Engineer: The surface this antibody Fv covers is a patch of strands and loops, mixing exposed hydrophobic side chains with charged ones, on translation initiation factor 5A from Methanococcus aeolicus.

The target sequence is MPGTKPVELGSLKVGQYIVIDEVPCRIVDMTKSKPGKHGGAKIRLTAMGLFENVKKEHVGPTSSRADVPLIDKRKGQVLSIMGDLVQIMDLETFDTLEIPMPEDVEEIDSGMEVEYFEAVGRYKITRVISK

The starting Fv is VH: QVQLVQSGAEVKKPGASVKVSCKGSGYTSTSYRMHWVRQAPGQRLEWIGEINPITGTAKYNQKFKGRVTLTVDISASTAYMELSSLRSEDTAVYYCARIGAPGKPGLDIWGQGTLVTVSS VL: DVVMTQSPLSLPVTPGEPASISCRSSQSLLIPLGINLLNWYLQKPGQSPQLLIYGASNRASGVPDRFSGSGSGTDFTLKISRVEAEDVGVYYCMQHLNGTWTFGQGTKVEIK

Predicted complex (target, then binder):
């Protein structure tokens, strides 16, 4: 998947990102276990989709490969509210984007400055920087 | 000194592929998106696409979608444009160009251009 | 798709005199907050293009003040107050609405 890099599964922790079944996710729960006397350690994790409202689980050895999304954190200015979409202008490139209205961010209105990110060719607003 | 230096001219047959490189120096390559633009003889400038060097993801002019691939090698400060299934109408000078400083949207630094000739 | 149309396509000029190039877009390039997503470029003979104007009216670094851009929405103008011999070349307008980039046909400026 473009826009990702490989890491060891055991290097990840809660709050970090992982791609599961081609879905970029944020890890919300993680437990490590050793299933037998001579077995290698295994990780069981639960993650929530970054863009989709889906729950993903993954189990694997600590030494196994995991893919993580490469994240570009950016700043934008809100131009308009278009129903479920927020039109923003990137403050560096002046590209205009329509990004879904986030559910977990305080009230967003025209003229506000926001932080957003790009990952795997998709966008999400993460917070309001100034009003 | 901010510079973009491109690979040398290429002669290709129809149906082949070409990969043009663009090495940046004098600036932090991960801070600026890279664009590719071509110019066929006697024709206007034509935008090919852009690549985000942080994510390695690209946007393409739909005219070239499926034939063009943009990539970056961050450790080498080098961007690449690969164009496949070449036709005679792909004969052009190919430029890389950097987006400008924050708040100044425009292609402010350009490579010297790479002539790609497609002939049978 | 946004179509960019320049006029004239050929502009012979006398040194010391003004020149004016028109650019028209098929869609408004004016976004909220009063920003126009329109650039001007000059390609001198045998050279790569160079940025002259961004945001319809802002001169890029190092561009002489004899160059000025104006206009908004769908109609834009590049003016050269007094043409110099080094100003010969092909001038392009370019739009970047919605992150796709389209150039005009170009206006070739020559000394007559």
């Amino acid at each position: 998947m473009p826009g990702t890099k490989p890491v060891e599964l055991g290097s990840l922790k809660v709050g970090q990102y992982i791609v599961i079944d081609e879905v970029p996710c944020r890890i919300v729960d993680m437990t490590k276990s050793k299933p037998g006397k001579h077995g290698g350690a295994k990780i069981r994790l639960t993650a929530m989709g970054l863009f989709e409202n889906v729950k993903k689980e993954h189990v694997g050895p600590t030494s196994s490969r995991a893919d993580v999304p490469l994240i570009d954190k950016r700043k934008g200015q809100v131009l308009s509210i278009m129903g479920d979409l927020v039109q923003i202008m990137d403050l560096e490139t002046f590209d205009t984007l329509e990004i879904p209205m986030p559910e977990d961010v305080e009230e967003i209105d025209s003229g506000m400055e926001v932080e957003y990110f790009e990952a795997v060719g998709r966008y999400k607003i993460t917070r309001v920087i100034s009003k | 000194q901010v510079q973009l230096v491109q690979s040398g001219a290429e002669v290709k047959k129809p149906g082949a592929s070409v990969k043009v490189s663009c090495k940046g120096s004098g600036y932090t390559s991960t801070s600026y998106r890279m664009h590719w633009v071509r110019q066929a003889p006697g024709q206007r400038l034509e935008w090919i696409g852009e690549i985000n060097p942080i994510t390695g993801t690209a946007k393409y002019n739909q005219k070239f979608k499926g034939r063009v691939t943009l990539t970056v090698d961050i450790s080498a400060s080098t961007a690449y444009m690969e164009l496949s299934s070449l036709r005679s109408e792909d004969t052009a000078v190919y430029y890389c160009a950097r987006i400008g400083a924050p708040g100044k949207p425009g292609l402010d630094i350009w490579g010297q251009g790479t002539l790609v000739t497609v002939s049978s | 798709d946004v179509v960019m149309t320049q006029s004239p396509l050929s502009l012979p000029v006398t040194p010391g005199e003004p020149a004016s190039i028109s650019c028209r877009s098929s869609q408004s390039l004016l976004i909220p907050l009063g920003i126009n997503l329109l650039n001007w470029y000059l390609q001198k003979p045998g050279q790569s293009p160079q940025l002259l104007i961004y945001g319809a009216s802002n001169r890029a670094s190092g561009v002489p003040d004899r160059f000025s851009g104006s206009g908004s929405g769908t109609d834009f103008t590049l003016k050269i107050s007094r043409v110099e011999a080094e100003d010969v070349g092909v001038y392009y307008c370019m739009q970047h609405l919605n992150g796709t980039w389209t150039f005009g046909q170009g206006t070739k400026v020559e000394i007559k």

Analyst: Every structure and binding outcome here is a computational prediction, not a measurement. Numbering is sequential along each chain; H: and L: mark the heavy and light chains, and target residues have no prefix. Each round starts from the incumbent, the best design so far.

Engineer: What comes of asparagine in place of H:Glu50 and phenylalanine in place of H:Pro105?

Analyst: The predicted effect is neutral, so the incumbent stays. Asparagine removes a negative charge near Asp95, and phenylalanine lies against Phe94 as proline does. Other contacts come and go, perhaps cancelling out.

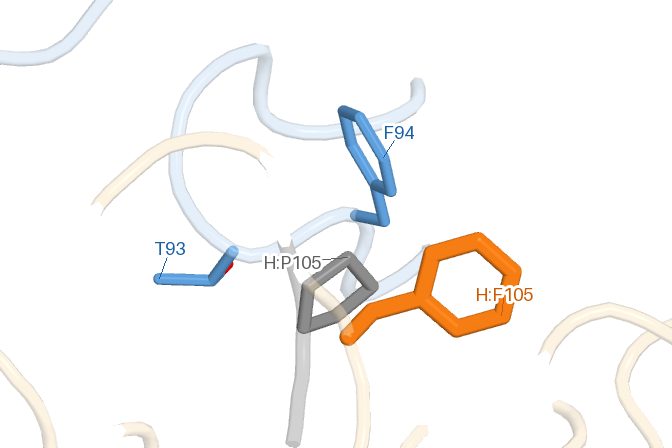
Phenylalanine in place of H:Pro105 beside Thr93 and Phe94, with the old side chain gray, the new orange and the target blue. Here and below, any dashes link polar atoms that lie close in one sampled model; the discussion ignores those that don't recur across predictions.

Engineer: And valine in place of H:Ile54, arginine in place of H:Thr57 and tyrosine in place of H:Pro102?

Analyst: That ranks worse. Valine adds contact with Leu70, tyrosine reaches Lys75, Leu91 and Glu113, and arginine replaces a hydrogen bond to Glu118 with a salt bridge. But the pose shifts, and H:Arg33 and H:Asn52 lose their bonds to Glu118, which may outweigh those additions.

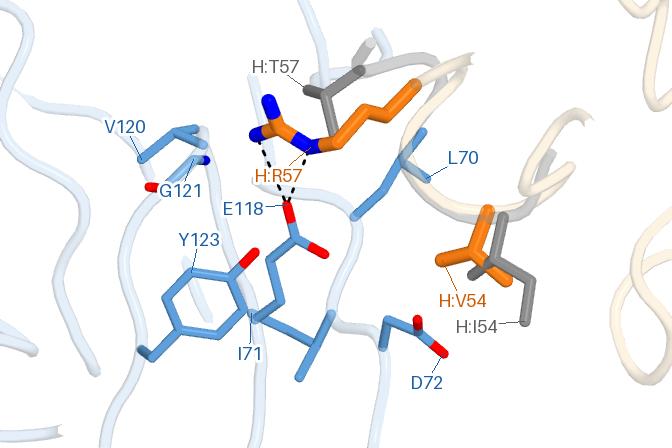
Arginine in place of H:Thr57 and valine in place of H:Ile54, with Leu70, Asp72 and Glu118.

Engineer: Valine in place of H:Ile54 with arginine in place of H:Pro102?

Analyst: A large predicted loss. The original residues rest against Asp72 and Glu92, respectively; the variant has no reliable pose to explain the result.

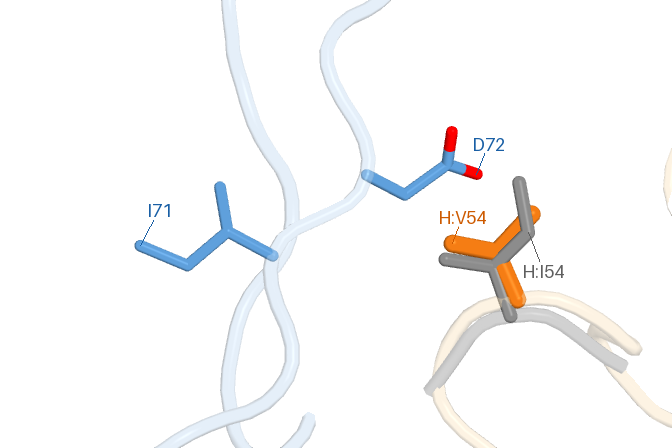
Valine in place of H:Ile54, with Ile71 and Asp72.

Engineer: What about tyrosine in place of H:Asn52 and tryptophan in place of L:Leu37?

Analyst: It is predicted to bind far worse. H:Asn52 hydrogen-bonds to Asp72 and Glu118, while L:Leu37 grazes Phe94 and Thr96. Bulky rings may not fit, though their placement is uncertain.

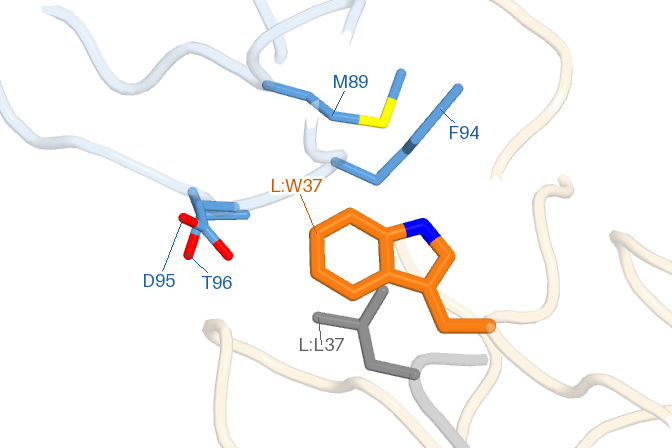
Tryptophan in place of L:Leu37, with Met89, Phe94 and Thr96.

Engineer: Tyrosine in place of H:Thr55, with histidine in place of both H:Pro102 and L:Gly99?

Analyst: The predicted effect is strongly negative. Compact residues beside Glu118, Glu92 and Asp95 all grow, so crowding is plausible, but no dependable structure confirms it.

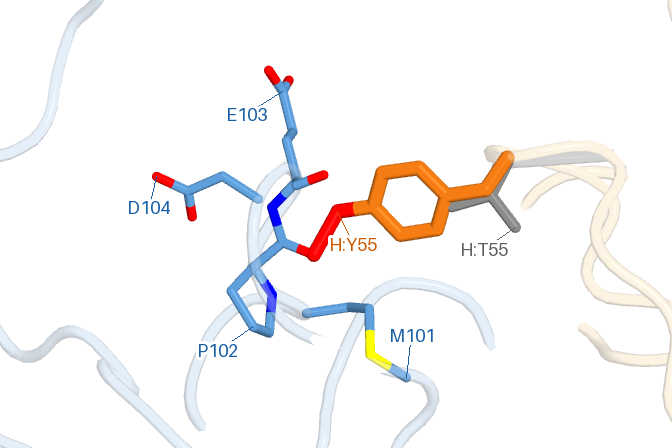
Tyrosine in place of H:Thr55, with target residues Met101 through Asp104.

Engineer: Valine in place of H:Ile54, lysine in place of H:Thr57 and tyrosine in place of H:Pro102?

Analyst: This ranks worse. It gives up the threonine that bonds to Glu118 and touches Val120. Whether lysine compensates is unclear, because the pose is unresolved.

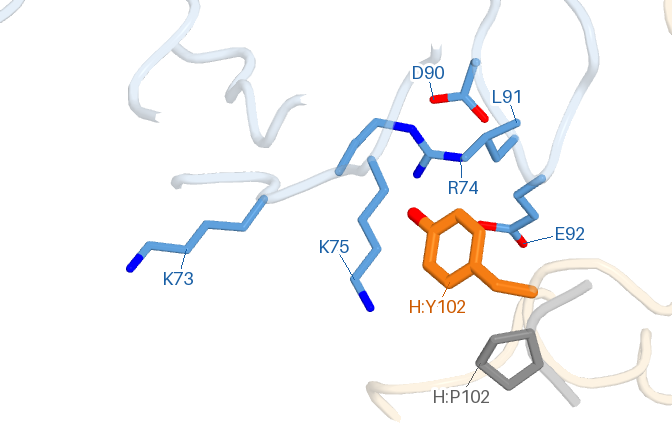
Tyrosine in place of H:Pro102, with Lys75, Leu91 and Glu92.

Engineer: How about histidine in place of H:Pro105 and leucine in place of L:His96?

Analyst: The predicted loss is large. Both original residues border Phe94, the histidine only lightly. Packing around that ring may suffer, but the new contacts cannot be trusted.

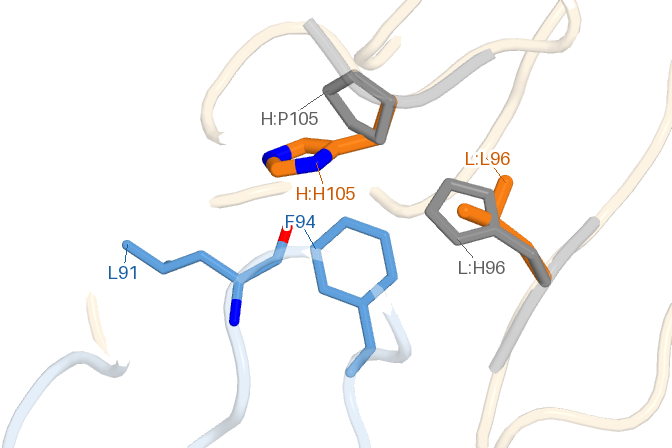
Histidine in place of H:Pro105 and leucine in place of L:His96, with Leu91 and Phe94.

Engineer: Isoleucine in place of H:Met34, leucine in place of H:Gly100 and tyrosine in place of H:Pro102?

Analyst: That ranks far worse, with no convincing pose. Neither H:Met34 nor H:Gly100 holds the target steadily, so altered loop shape is one possible cause.

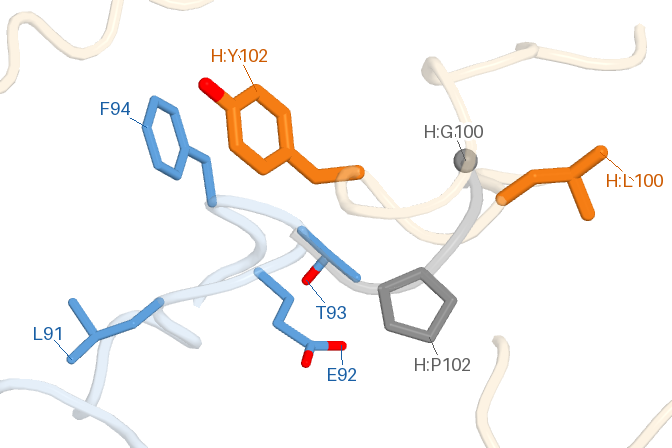
Tyrosine in place of H:Pro102 and leucine in place of H:Gly100, with Leu91 through Phe94.

Engineer: Glutamine in place of H:Arg33, with phenylalanine in place of both H:Thr57 and H:Lys59?

Analyst: It is predicted to bind much worse. The substitutions remove two positive charges and replace two partners of Glu118. That may suit this acidic patch poorly, although the new arrangement is uncertain.

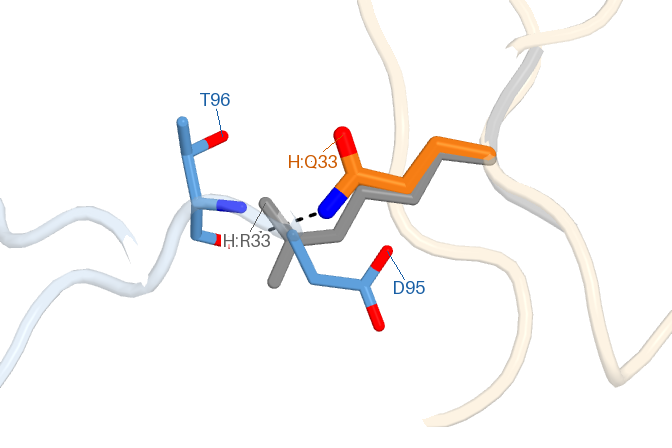
Glutamine in place of H:Arg33, with Asp95 and Thr96.

Engineer: And lysine in place of H:Arg33 with histidine in place of H:Lys104?

Analyst: It probably ranks worse, leaving the starting design as incumbent. Lysine keeps the charge but loses the Glu118 salt bridge, perhaps lacking arginine's reach. Histidine gives up a faint contact with Glu92.

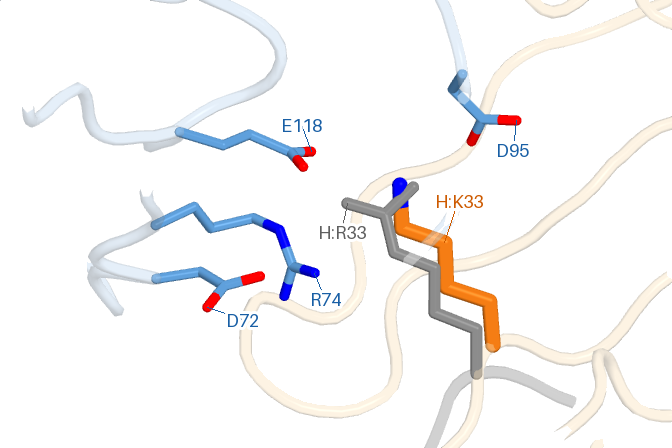
Lysine in place of H:Arg33, with Arg74, Asp95 and Glu118.

Engineer: Tyrosine in place of H:Pro102 and arginine in place of L:His96?

Analyst: A predicted gain, and both carry forward. Where histidine only brushes the target, arginine hydrogen-bonds to the Thr93 backbone, lies against Phe94 and forms a salt bridge with Asp95. Tyrosine merely skims Glu92. The contacts point to arginine's long, charged side chain, but this round does not isolate it.

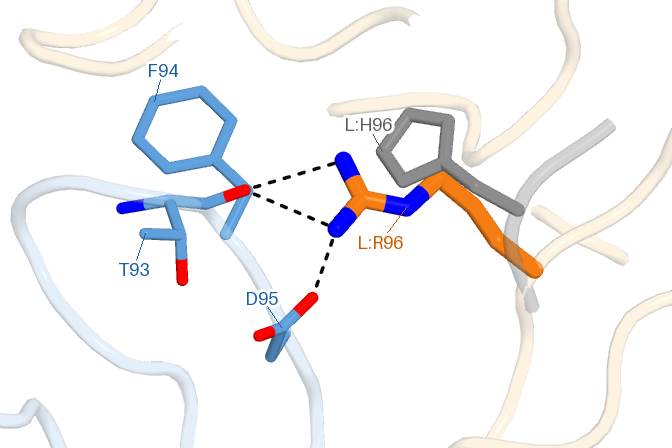
Arginine in place of L:His96, with Thr93, Phe94 and Asp95.

Engineer: Valine in place of H:Ile54, lysine in place of H:Thr57 and serine in place of L:Arg96?

Analyst: This ranks far worse than the new incumbent. Serine keeps none of arginine's contacts. Valine adds Leu70 and lysine pairs with Glu118, but H:Arg33 and H:Asn52 lose their bonds to that glutamate as the pose shifts.

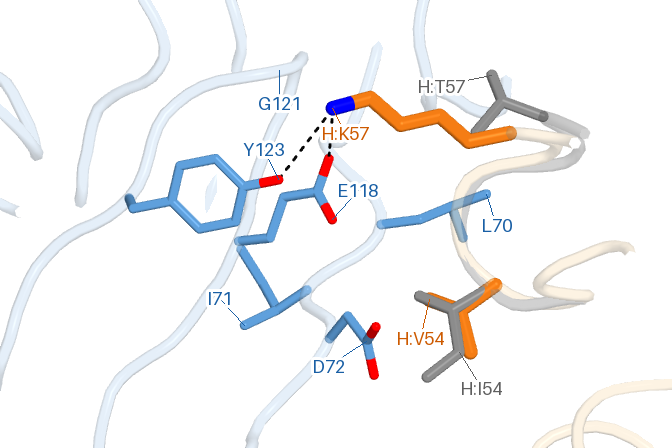
Lysine in place of H:Thr57 and valine in place of H:Ile54, with Asp72, Glu118 and Tyr123.

Engineer: What of aspartate in place of H:Ser31, valine in place of H:Ile54 and glycine in place of H:Asp108?

Analyst: The predicted effect is positive, and all three join the incumbent. Aspartate just reaches Glu92, valine keeps the Asp72 contact, and position H:108 still has no lasting contact. The pose shifts, moving H:Arg33 from Glu118 to Glu92 and Thr93 and separating H:Glu50 from Asp95. That rearrangement may explain the gain.

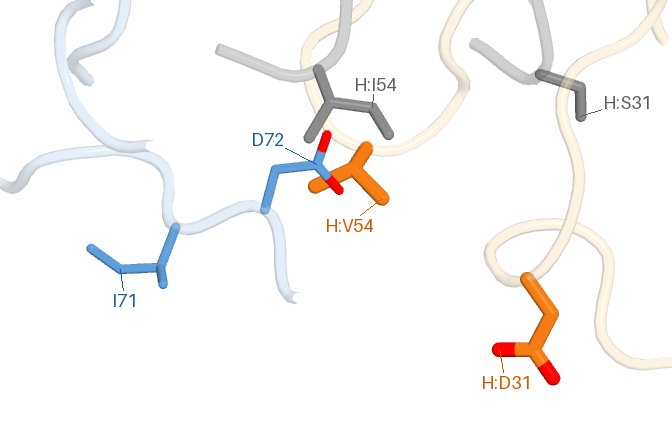
Valine in place of H:Ile54 and aspartate in place of H:Ser31, with Ile71 and Asp72.

Engineer: Serine in place of both H:Asp31 and L:Arg96?

Analyst: A large predicted loss. The Fv sits differently, with H:Ser31 bonding to Arg74 and Glu118. L:Ser96 only grazes Phe94 and Thr96, so losing arginine's hold on Thr93 through Asp95 may contribute.

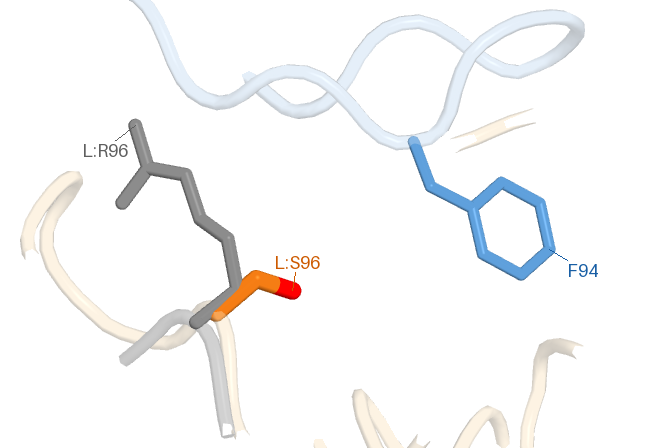
Serine in place of L:Arg96, with Phe94.

Engineer: Asparagine in place of L:Gly34, serine in place of L:Arg96 and phenylalanine in place of L:Trp101?

Analyst: It ranks about level, and the incumbent stays. Arginine's contacts vanish, and none of the new residues engages the target steadily. The contacts do not explain this tolerance, but arginine is evidently dispensable in some combinations.

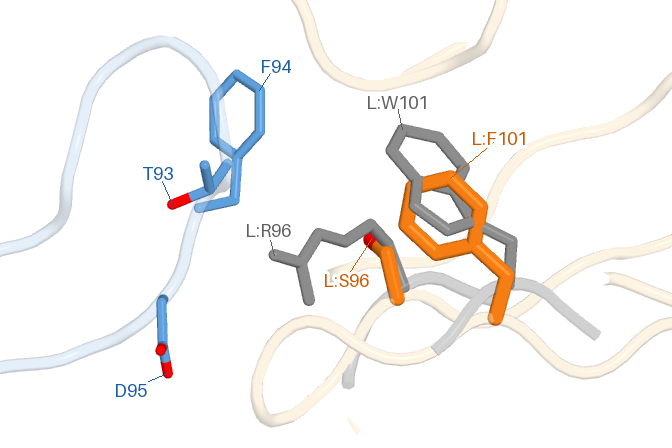
Serine in place of L:Arg96 and phenylalanine in place of L:Trp101, with Thr93 through Asp95.

Engineer: Methionine in place of L:Ile31 and alanine in place of L:Leu37?

Analyst: Predicted binding is essentially unchanged, so neither is kept. Methionine retains Met89 but loses Leu79, and alanine drops a light touch on Phe94. This hydrophobic edge seems to tolerate some variation.

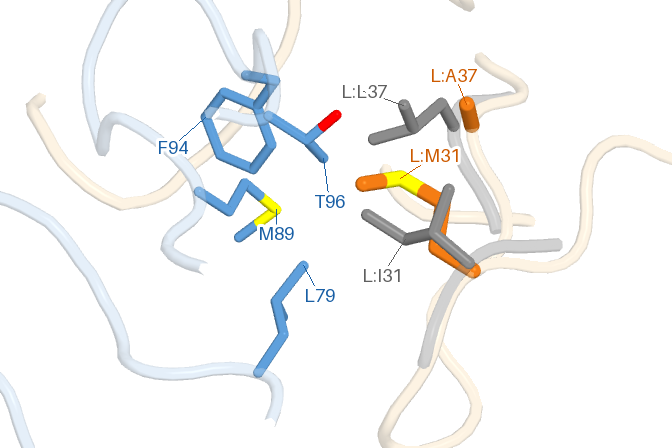
Methionine in place of L:Ile31 and alanine in place of L:Leu37, with Leu79, Met89 and Phe94.

Engineer: Arginine in place of H:Thr57, glycine in place of H:Ala101 and phenylalanine in place of L:Trp101?

Analyst: This is predicted to bind better, and all three are kept. None of these positions has a stable target contact before or after, suggesting an indirect effect. H:Tyr102 gains Lys75, and L:Ile31 and L:Leu37 settle against Phe94, although L:Ile31 leaves Met89 and L:Arg96 loses its Asp95 salt bridge.

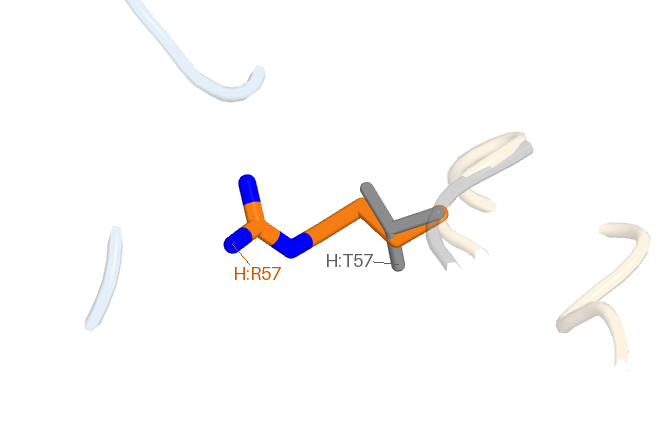
Arginine in place of H:Thr57, with no target residue near enough to draw.

Engineer: Which design is best overall?

Analyst: That one, which ranks far better than the start. It carries H:Asp31, H:Val54, H:Arg57, H:Gly101, H:Tyr102, H:Gly108, L:Arg96 and L:Phe101, and its interface is modelled with confidence.

Its sequence is VH: QVQLVQSGAEVKKPGASVKVSCKGSGYTSTDYRMHWVRQAPGQRLEWIGEINPVTGRAKYNQKFKGRVTLTVDISASTAYMELSSLRSEDTAVYYCARIGGYGKPGLGIWGQGTLVTVSS VL: DVVMTQSPLSLPVTPGEPASISCRSSQSLLIPLGINLLNWYLQKPGQSPQLLIYGASNRASGVPDRFSGSGSGTDFTLKISRVEAEDVGVYYCMQRLNGTFTFGQGTKVEIK

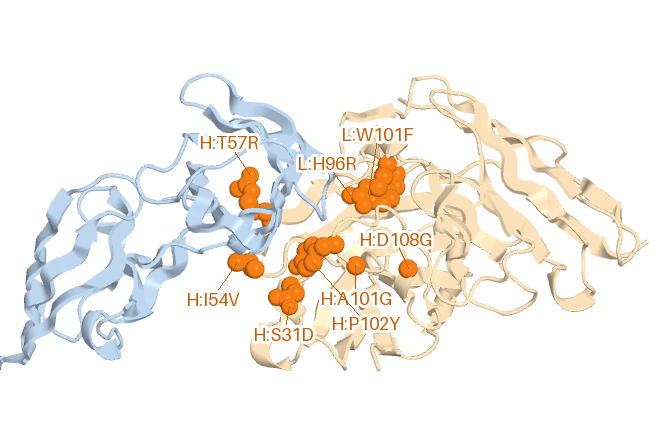
The final complex, with the target pale blue, the binder pale orange and side chains that differ from the start as orange spheres.

Engineer: What does this target want from a binder?

Analyst: The predictions favor hydrophobic cover for its strands: H:Pro105, L:Ile31 and L:Leu37 around Phe94, L:Ile35 on Met89, and L:Pro32 and L:Leu33 on Leu79. Along the loop from Leu91 to Thr93, they favor hydrogen bonds from H:Arg33, L:Arg96 and the H:Gly103 backbone, with H:Ile99 and the aromatic H:Tyr102 packed alongside. At Asp72, they favor compact partners, the polar H:Asn52 and the nonpolar H:Val54.

They disfavor combinations that replace H:Arg33 or add bulk at H:Asn52, H:Thr55, H:Gly100 or L:Gly99, and a new salt bridge does not ensure a predicted gain. H:Val54, H:Arg57 and H:Tyr102 each appear in both winning and losing designs, so their value has to be judged with the substitutions that accompany them.